Biochemist: The target is a bifunctional nuclease family protein from a Chloroflexota bacterium.

Target sequence: MVRCVVESLRQHPDTKQNAVLLKDASGAVLPIMIGPDTASAIAGALTGNKSERPLTHDLLLSAFEKLGVRVARVGITGFVPFNDPKQTGGVFYATLYLERESERIEVDSRPSDAIALAVRTGAPIDVDDAIFAKSSVKPAV

Starting minibinder: QKLDDAIIIKNGNKIAFMILGPNPEPDEEEMKRYEKRVLDYLKEQGKKIKKYEMRPIFFSDEDGNTYVFYIFNAKLQ

Modelled complex:
Amino acid sequence: MVRCVVESLRQHPDTKQNAVLLKDASGAVLPIMIGPDTASAIAGALTGNKSERPLTHDLLLSAFEKLGVRVARVGITGFVPFNDPKQTGGVFYATLYLERESERIEVDSRPSDAIALAVRTGAPIDVDDAIFAKSSVKPAV
Amino acid sequence: QKLDDAIIIKNGNKIAFMILGPNPEPDEEEMKRYEKRVLDYLKEQGKKIKKYEMRPIFFSDEDGNTYVFYIFNAKLQ
């Protein structure tokens, strides 16, 4: 597993497409494409903006707290390549690593939701070694 | 020339630019426009390029929408 932090959230000015950028200790960057709803959730958490009402991710964390569940870490743990030899890339999948007392619980998640929870809780973000090695961008020629 | 929409990654004399493209399908003319933007930017910064490459990388979000990133990698003199 490669430990990452959120480098930034990027939106294309014309198409409004969103990506969250994860960065490892060496400065390599993995772009994770995300939908607009969860991009807003991540952006709000990064800037410290609070809504008058709990957002969906805040509600989820409130429910976790009442049930004695914590987010121990999140992971980018799956990658499905495109079935098209002319297009490099694919789709990322995530896992939530939750804990309750001595119980460890794994929940499949969208990368965007996992990252939104991690930013809110301070939970570590990890990326599978093979996924990061194949999909991250670093200076090279 | 400005690259406000680019992510810049530096390591010594190596540099990478990542630019989110507006069109999810490959477009050689669009890729050449981004290439020129990066080359012009580096020239304006007084940088000389030893070699470079540019390629697209495609990703889908969790709803199946496809995105393209144009990756410009360079080794500077």
């Amino acid at each position: 597993m490669v430990r990452c932090v959120v480098e930034s959230l990027r939106q294309h000015p014309d198409t409004k497409q969103n990506a969250v950028l994860l960065k490892d200790a060496s400065g390599a960057v993995l772009p994770i494409m995300i939908g607009p709803d969860t991009a807003s959730a991540i952006a709000g958490a990064l800037t410290g903006n609070k809504s008058e009402r709990p957002l969906t991710h805040d509600l989820l964390l409130s429910a976790f707290e009442k049930l004695g569940v914590r987010v121990a870490r999140v992971g980018i743990t799956g990658f499905v390549p495109f079935n098209d030899p002319k297009q490099t890339g694919g789709v990322f999948y995530a896992t939530l690593y939750l804990e309750r007392e001595s119980e460890r619980i794994e929940v499949d998640s969208r990368p965007s939701d996992a990252i939104a929870l991690a930013v809110r809780t301070g939970a570590p973000i990890d990326v599978d070694d093979a996924i990061f090695a194949k999909s991250s961008v670093k200076p090279a020629v | 020339q400005k690259l406000d929409d680019a992510i810049i990654i530096k390591n010594g004399n190596k540099i990478a630019f990542m630019i989110l493209g507006p069109n999810p399908e490959p477009d050689e003319e669009e890729m050449k426009r981004y290439e020129k933007r990066v080359l012009d930017y580096l020239k304006e910064q007084g940088k000389k390029i030893k070699k470079y490459e540019m390629r697209p990388i495609f990703f889908s979000d969790e709803d199946g929408n496809t995105y393209v990133f144009y990756i410009f990698n360079a080794k500077l003199q």

Structural biologist: All the structures and binding effects here are model predictions, and experiments could show something different.

Biochemist: What happens with Met18→Val, Phe59→Trp and Phe69→Tyr in the binder?

Structural biologist: Met18 touches target Val29, Pro31 and Val137, Phe59 meets target Pro31 and Phe92, and Phe69 covers target Pro31 and Met33. By the model, this mutant is less likely to bind. It has no reliable placement, perhaps because the hydrophobic fit around target Pro31 is disturbed.

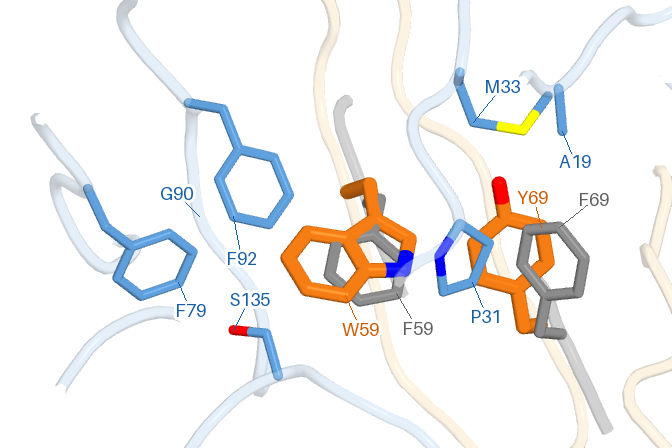
Phe59→Trp and Phe69→Tyr near target Pro31, Met33 and Phe92, with old side chains gray, new ones orange and target residues blue. The close-ups each come from a single predicted structure, whose polar contacts are dashed; some don't hold up in repeat predictions, and the text doesn't count them.

Biochemist: And Phe58→Met?

Structural biologist: Phe58 rests against target Gln87 and Thr88, pairing backbones with Thr88. The predicted chance of binding is about the same, so the start remains the incumbent. Methionine touches target Phe82 and Gln87 and makes backbone hydrogen bonds with Thr88 and Gly90, suggesting that the ring is dispensable.

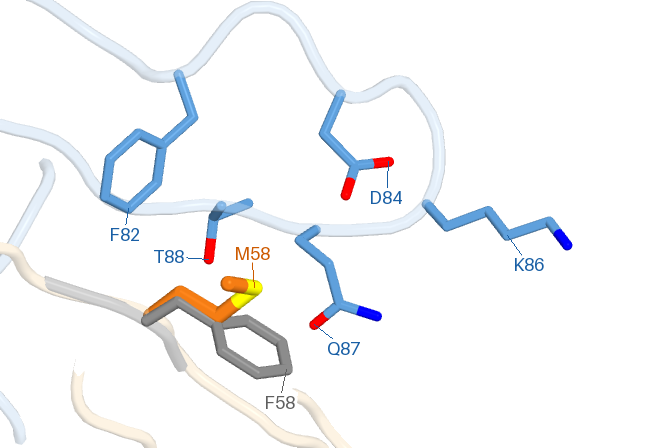
Phe58→Met beside target Phe82, Gln87 and Thr88.

Biochemist: How about Ile9→Ala, Leu20→Lys and Ile57→Thr?

Structural biologist: Ile9 lies against target Val29, Val137 and Pro139. Leu20 contacts target His12, also through a backbone hydrogen bond, and Ile57 grazes target Thr88. The model makes binding less likely and finds no convincing arrangement. Losing hydrophobic surface may be the collective cost.

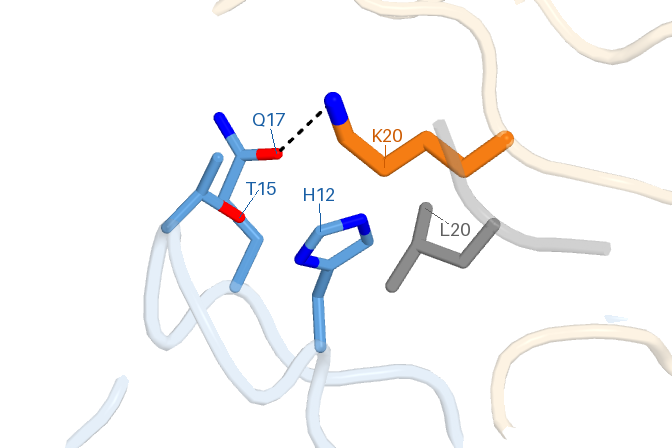
Leu20→Lys near target His12, Thr15 and Gln17.

Biochemist: What does Lys51→Pro do?

Structural biologist: Lys51 touches Val141, the target's terminal residue. The modelled likelihood of binding hardly moves, and the incumbent stays. Proline keeps that contact, so the positive charge seems unnecessary.

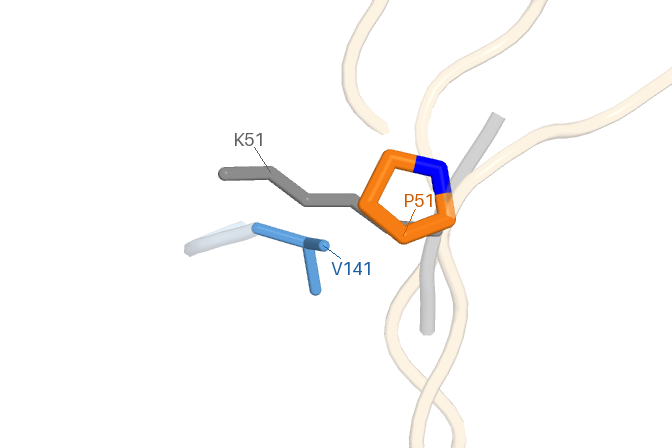
Lys51→Pro next to target Val141.

Biochemist: And Ser60→Ala?

Structural biologist: Ser60 sits against target Phe82 and pairs backbones with target Gly90. This mutant is more likely to bind, by the model, and becomes the incumbent. Alanine keeps both interactions, while binder Met18 gains target Leu21 and binder Leu20 loses its hydrogen bond to target His12. A methyl group may suit the neighboring aromatic ring better than a hydroxyl does, though the contacts don't settle it.

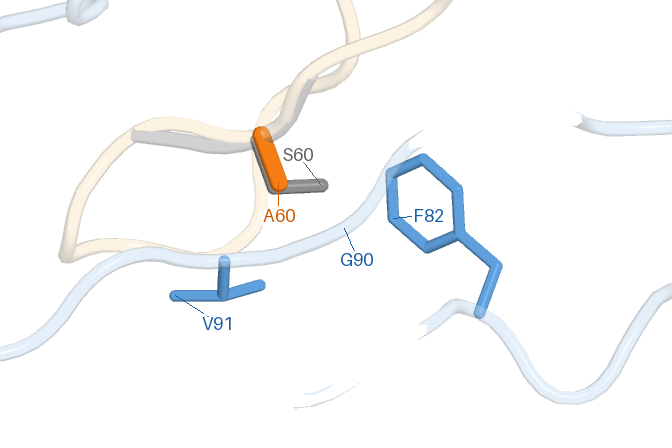
Ser60→Ala with target Phe82, Gly90 and Val91.

Biochemist: With Ala60 in place, what about Asn11→Gly, Glu62→Val and Asn73→Ile?

Structural biologist: Asn11 touches target Pro139, and Asn73 target Val141. Glu62 lies along target Arg110 and Pro111 and hydrogen-bonds to Ser112. Binding becomes far less likely in the model, with no dependable pose. Removing the carboxylate could contribute, but its effect isn't isolated.

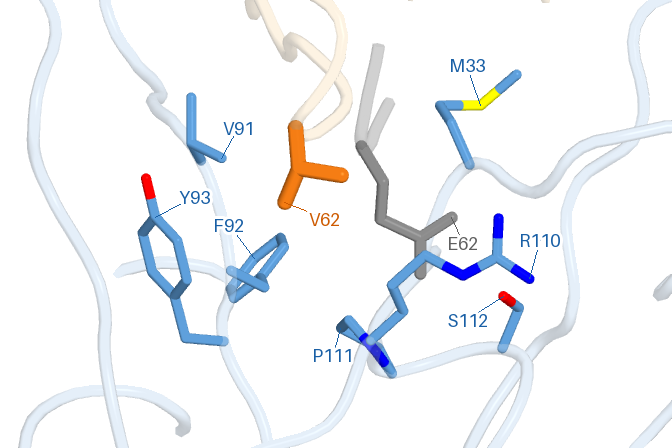
Glu62→Val near target Arg110, Pro111 and Ser112.

Biochemist: What comes of Ile7→Asp?

Structural biologist: Ile7 contacts target Arg10 and Leu21. The model rates the mutant less likely to bind. Aspartate forms a salt bridge with Arg10 but loses Leu21. New contacts appear elsewhere, including a hydrogen bond from binder Ala6's backbone to target Arg10, yet apparently they cannot repay the lost hydrophobic contact.

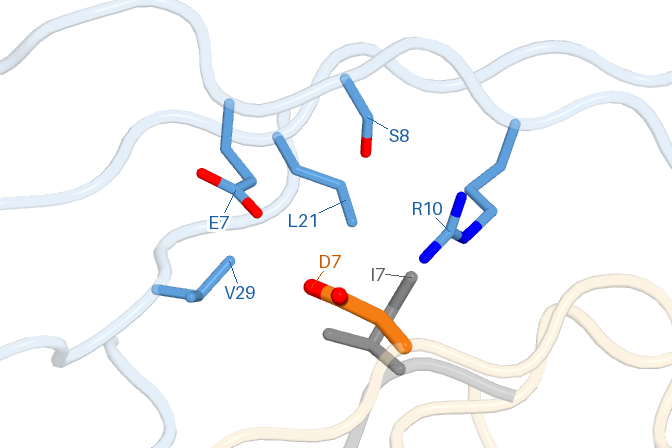
Ile7→Asp beside target Arg10 and Leu21.

Biochemist: And Tyr67→Pro?

Structural biologist: Tyr67, in a strand, leans on target Gln17 and Met33. The predicted chance of binding falls. Proline retains only Met33, and binder Met18 and Phe59 lose target Leu21 and Met33, respectively. Losing Gln17 probably matters, and proline, lacking a backbone NH, may also distort the strand.

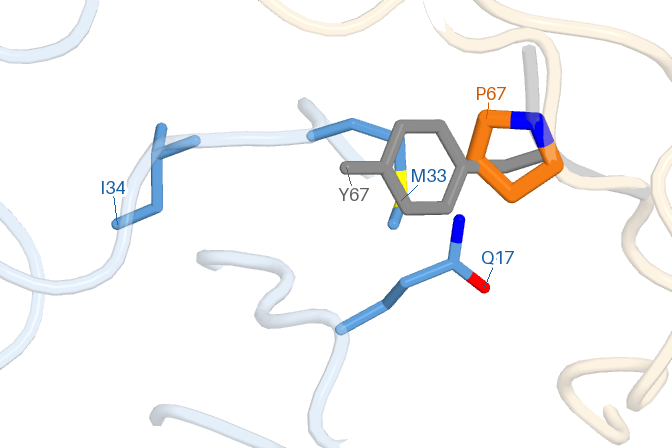
Tyr67→Pro with target Gln17, Met33 and Ile34.

Biochemist: How does Asp5→Tyr with Ile7→Leu and Glu62→Arg fare?

Structural biologist: Asp5 brushes target Arg10, Ile7 meets target Arg10 and Leu21, and Glu62 engages target Arg110 through Ser112. This combination is less likely to bind, by the model, and its placement is uncertain. Repulsion between the new arginine and target Arg110 is one possible cause.

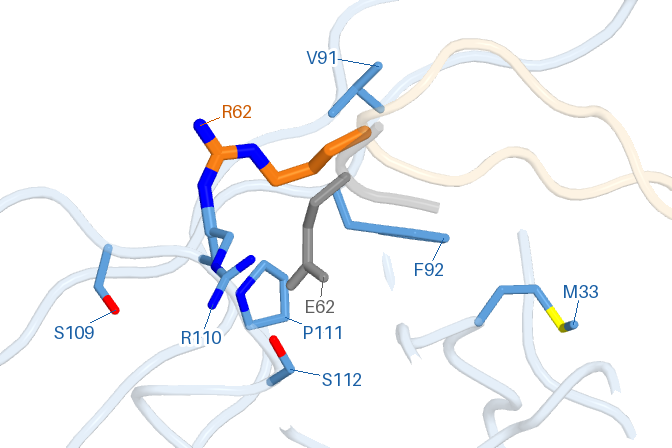
Glu62→Arg near target Arg110, Pro111 and Ser112.

Biochemist: What about Asp4→Asn, Asp61→Glu and Asn73→Arg?

Structural biologist: Asp4 just reaches target Arg10, Asp61 contacts target Met33 and Ile34, and Asn73 touches target Val141. The model finds binding far less likely. No trustworthy complex emerges, so contacts cannot tell us which mutation is responsible.

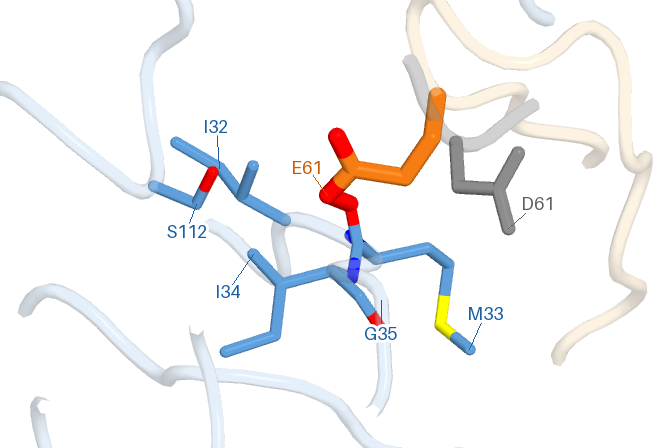
Asp61→Glu beside target Met33, Ile34 and Gly35.

Biochemist: And Phe58→His?

Structural biologist: In the incumbent, Phe58 touches target Phe82 and Gln87 and pairs backbones with Gly90. With histidine, the design is predicted to be less likely to bind. The side-chain contacts survive, but the pairing goes, and binder Met18, Phe59 and Phe69 lose some hydrophobic contacts. The polar ring may seat this strand less well than phenylalanine or methionine.

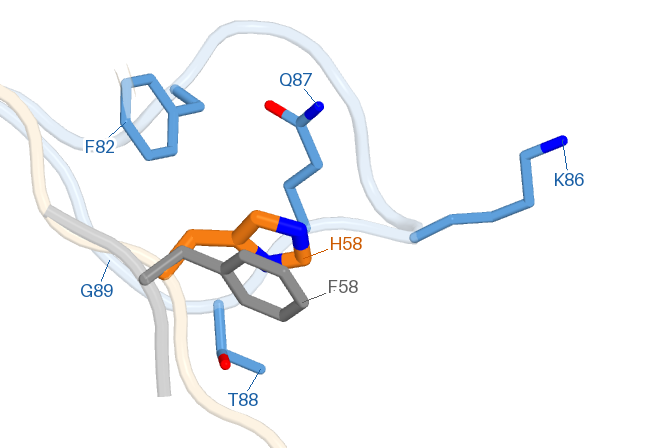
Phe58→His near target Phe82, Gln87 and Thr88.

Biochemist: What does Glu62→Thr do?

Structural biologist: Glu62 contacts target Arg110 and Pro111, with a hydrogen bond to Ser112. By the model, binding is less likely. Threonine reaches only Arg110, which suggests that this site wants glutamate's length and negative charge.

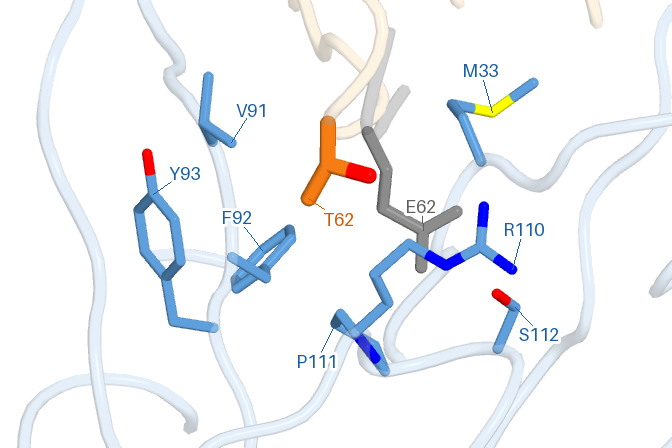
Glu62→Thr with target Arg110, Pro111 and Ser112.

Biochemist: How about Ile7→Lys, Ile15→Pro and Phe69→Val?

Structural biologist: Ile7 meets target Arg10 and Leu21, Ile15 skims target Pro139, and Phe69 covers target Ala19, Pro31 and Met33. The modelled chance of binding drops sharply, and no pose is credible. A positive charge beside Arg10, a proline within a strand and a lost aromatic ring could each contribute.

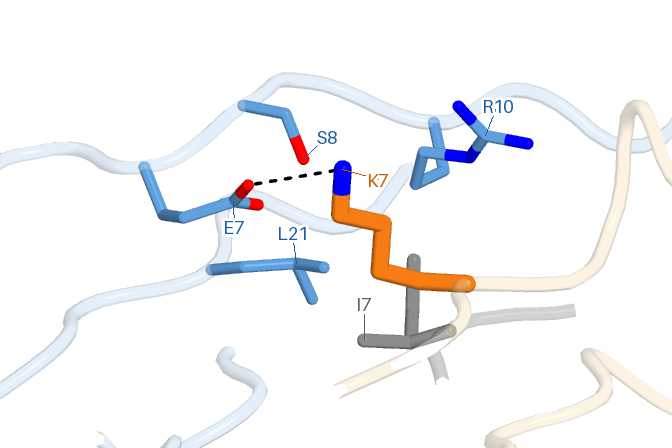
Ile7→Lys near target Arg10 and Leu21.

Biochemist: And Lys51→Trp?

Structural biologist: Lysine's partner is still target Val141. The mutant comes out less likely to bind in the model, without a well-defined complex. Since proline is tolerated, the indole's bulk seems a likelier problem than the lost charge.

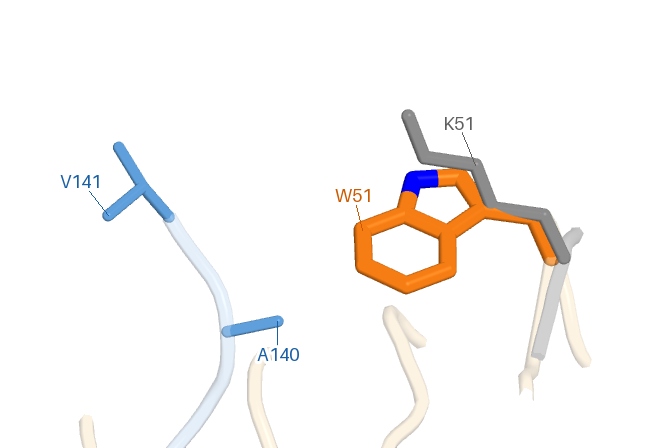
Lys51→Trp beside target Ala140 and Val141.

Biochemist: What follows from Ile9→Leu, Phe58→Val and Phe59→Ile?

Structural biologist: Ile9 contacts target Val29, Val137 and Pro139. Phe58 meets target Phe82 and Gln87 and pairs with Gly90, while Phe59 touches target Pro31, Met33 and Phe92. The model judges this mutant less likely to bind. Leu9 keeps its partners, but Val58 lacks the backbone pairing and Ile59 misses target Phe92. Either loss might matter.

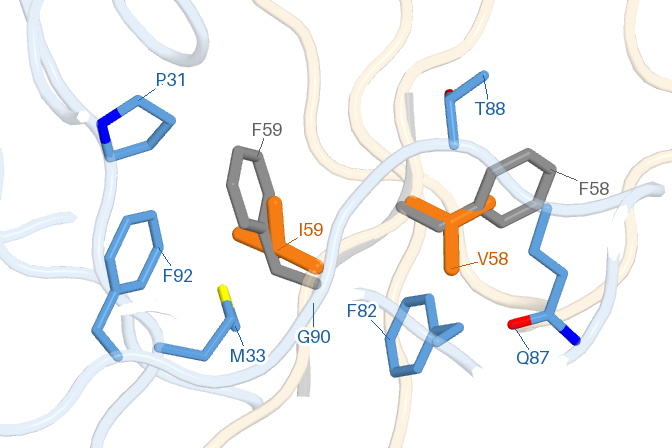
Phe58→Val and Phe59→Ile near target Pro31, Phe82, Gly90 and Phe92.

Biochemist: And Lys51→Phe?

Structural biologist: Again the lysine starts against target Val141. Predicted binding becomes less likely. Phenylalanine makes no lasting contact with the target, so, as with tryptophan, a large ring seems to fit poorly here.

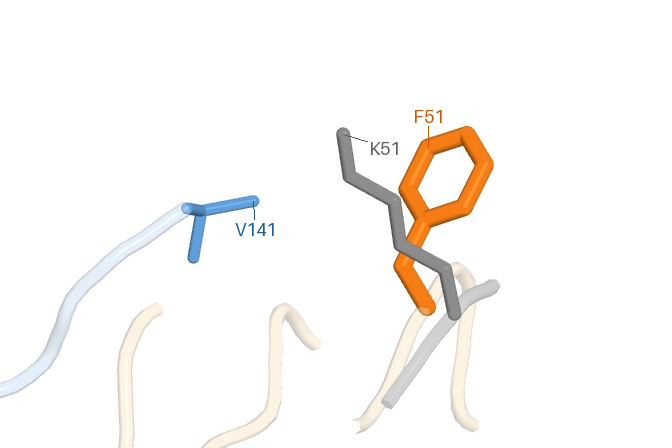
Lys51→Phe next to target Val141.

Biochemist: What about Lys14→Phe, Pro22→Gln and Phe59→Met?

Structural biologist: Lys14 touches target Pro139, Pro22 target His12, and Phe59 target Pro31, Met33 and Phe92. Together the mutations make binding less likely, by the model. Phe14 spreads onto target Ala140 and Val141, and Gln22 hydrogen-bonds to target Asp14. However, Met59 loses target Pro31 and binder Asn73 loses target Val141, which may outweigh those gains.

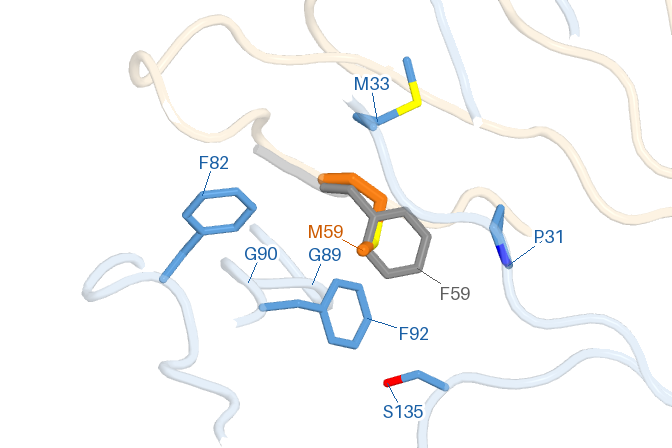
Phe59→Met with target Pro31, Met33 and Phe92.

Biochemist: How does Tyr67→His fare?

Structural biologist: Tyr67 lies against target Gln17 and Met33. By the model, this mutant is far more likely to bind, and it takes over as the incumbent. Histidine keeps both contacts and hydrogen-bonds to Gln17, as does the backbone of binder Gly21, although some hydrophobic contacts lapse elsewhere. The smaller polar ring probably suits the glutamine's amide while still covering the methionine.

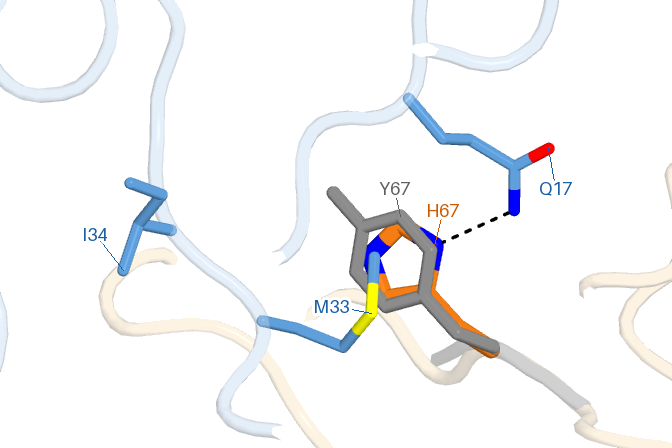
Tyr67→His beside target Gln17, Met33 and Ile34.

Biochemist: With Ala60 and His67 kept, what about Pro22→Lys, Phe58→Val and Phe69→Trp?

Structural biologist: Pro22 now only brushes target His12, Thr15 and Gln17. Phe58 touches target Phe82 and Gln87, pairing backbones with Thr88 and Gly90, and Phe69 covers target Pro31 and Met33. The model finds this mutant more likely to bind, making it the incumbent. Lys22 forms a salt bridge with target Asp14, Val58 preserves the contacts and pairing, and Trp69 extends to target Ala19 and Leu21. Complementary charge and broader hydrophobic cover may both help, but no mutation can take the credit alone.

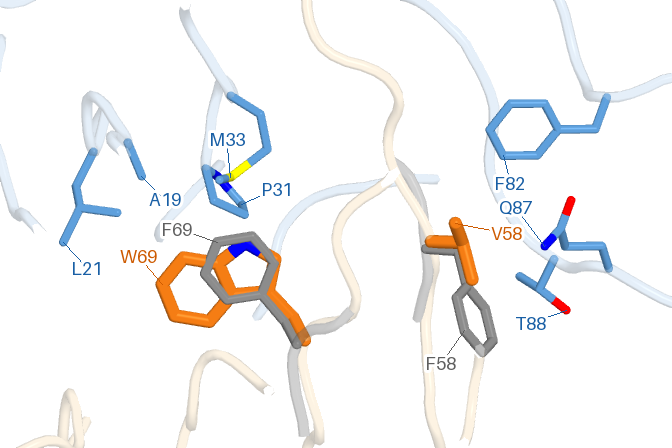
Phe58→Val and Phe69→Trp near target Ala19, Leu21, Pro31, Met33 and Phe82.

Biochemist: Which design comes out best overall?

Structural biologist: That one, carrying Pro22→Lys, Phe58→Val, Ser60→Ala, Tyr67→His and Phe69→Trp. Its interface is confidently predicted, and by the model it is far more likely to bind than the start.

Final sequence: QKLDDAIIIKNGNKIAFMILGKNPEPDEEEMKRYEKRVLDYLKEQGKKIKKYEMRPIVFADEDGNTHVWYIFNAKLQ

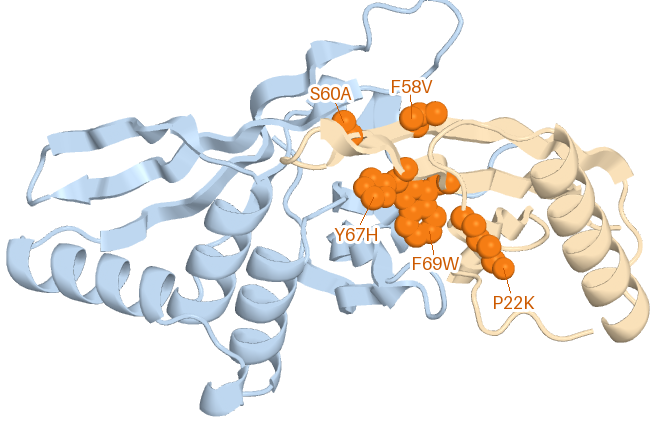
The whole final complex, with the target pale blue, the binder pale orange and side chains that differ from the start as orange spheres.

Biochemist: So what does this target want from a binder?

Structural biologist: The predictions favor hydrophobic cover across the target's strands and tail. Binder Ile7 meets target Leu21, Ile9 and Met18 meet target Val29 and Val137, and aromatic rings at binder 59 and 69 flank target Pro31. Binder positions 58 and 60 pair backbones with the target around Gly90, favoring a nonpolar side chain at 58 and alanine over serine at 60.

Among polar contacts, they favor binder His67 facing target Gln17 and binder Glu62 reaching target Arg110 and Ser112. Binder Lys22 near target Asp14 looks useful too, though it and Trp69 are supported only in combination.

In the binder, the predictions argue against aspartate at 7, large rings at 51, histidine at 58, threonine at 62 and proline at 67. They favor adding polar contacts where hydrophobic cover and backbone pairing survive.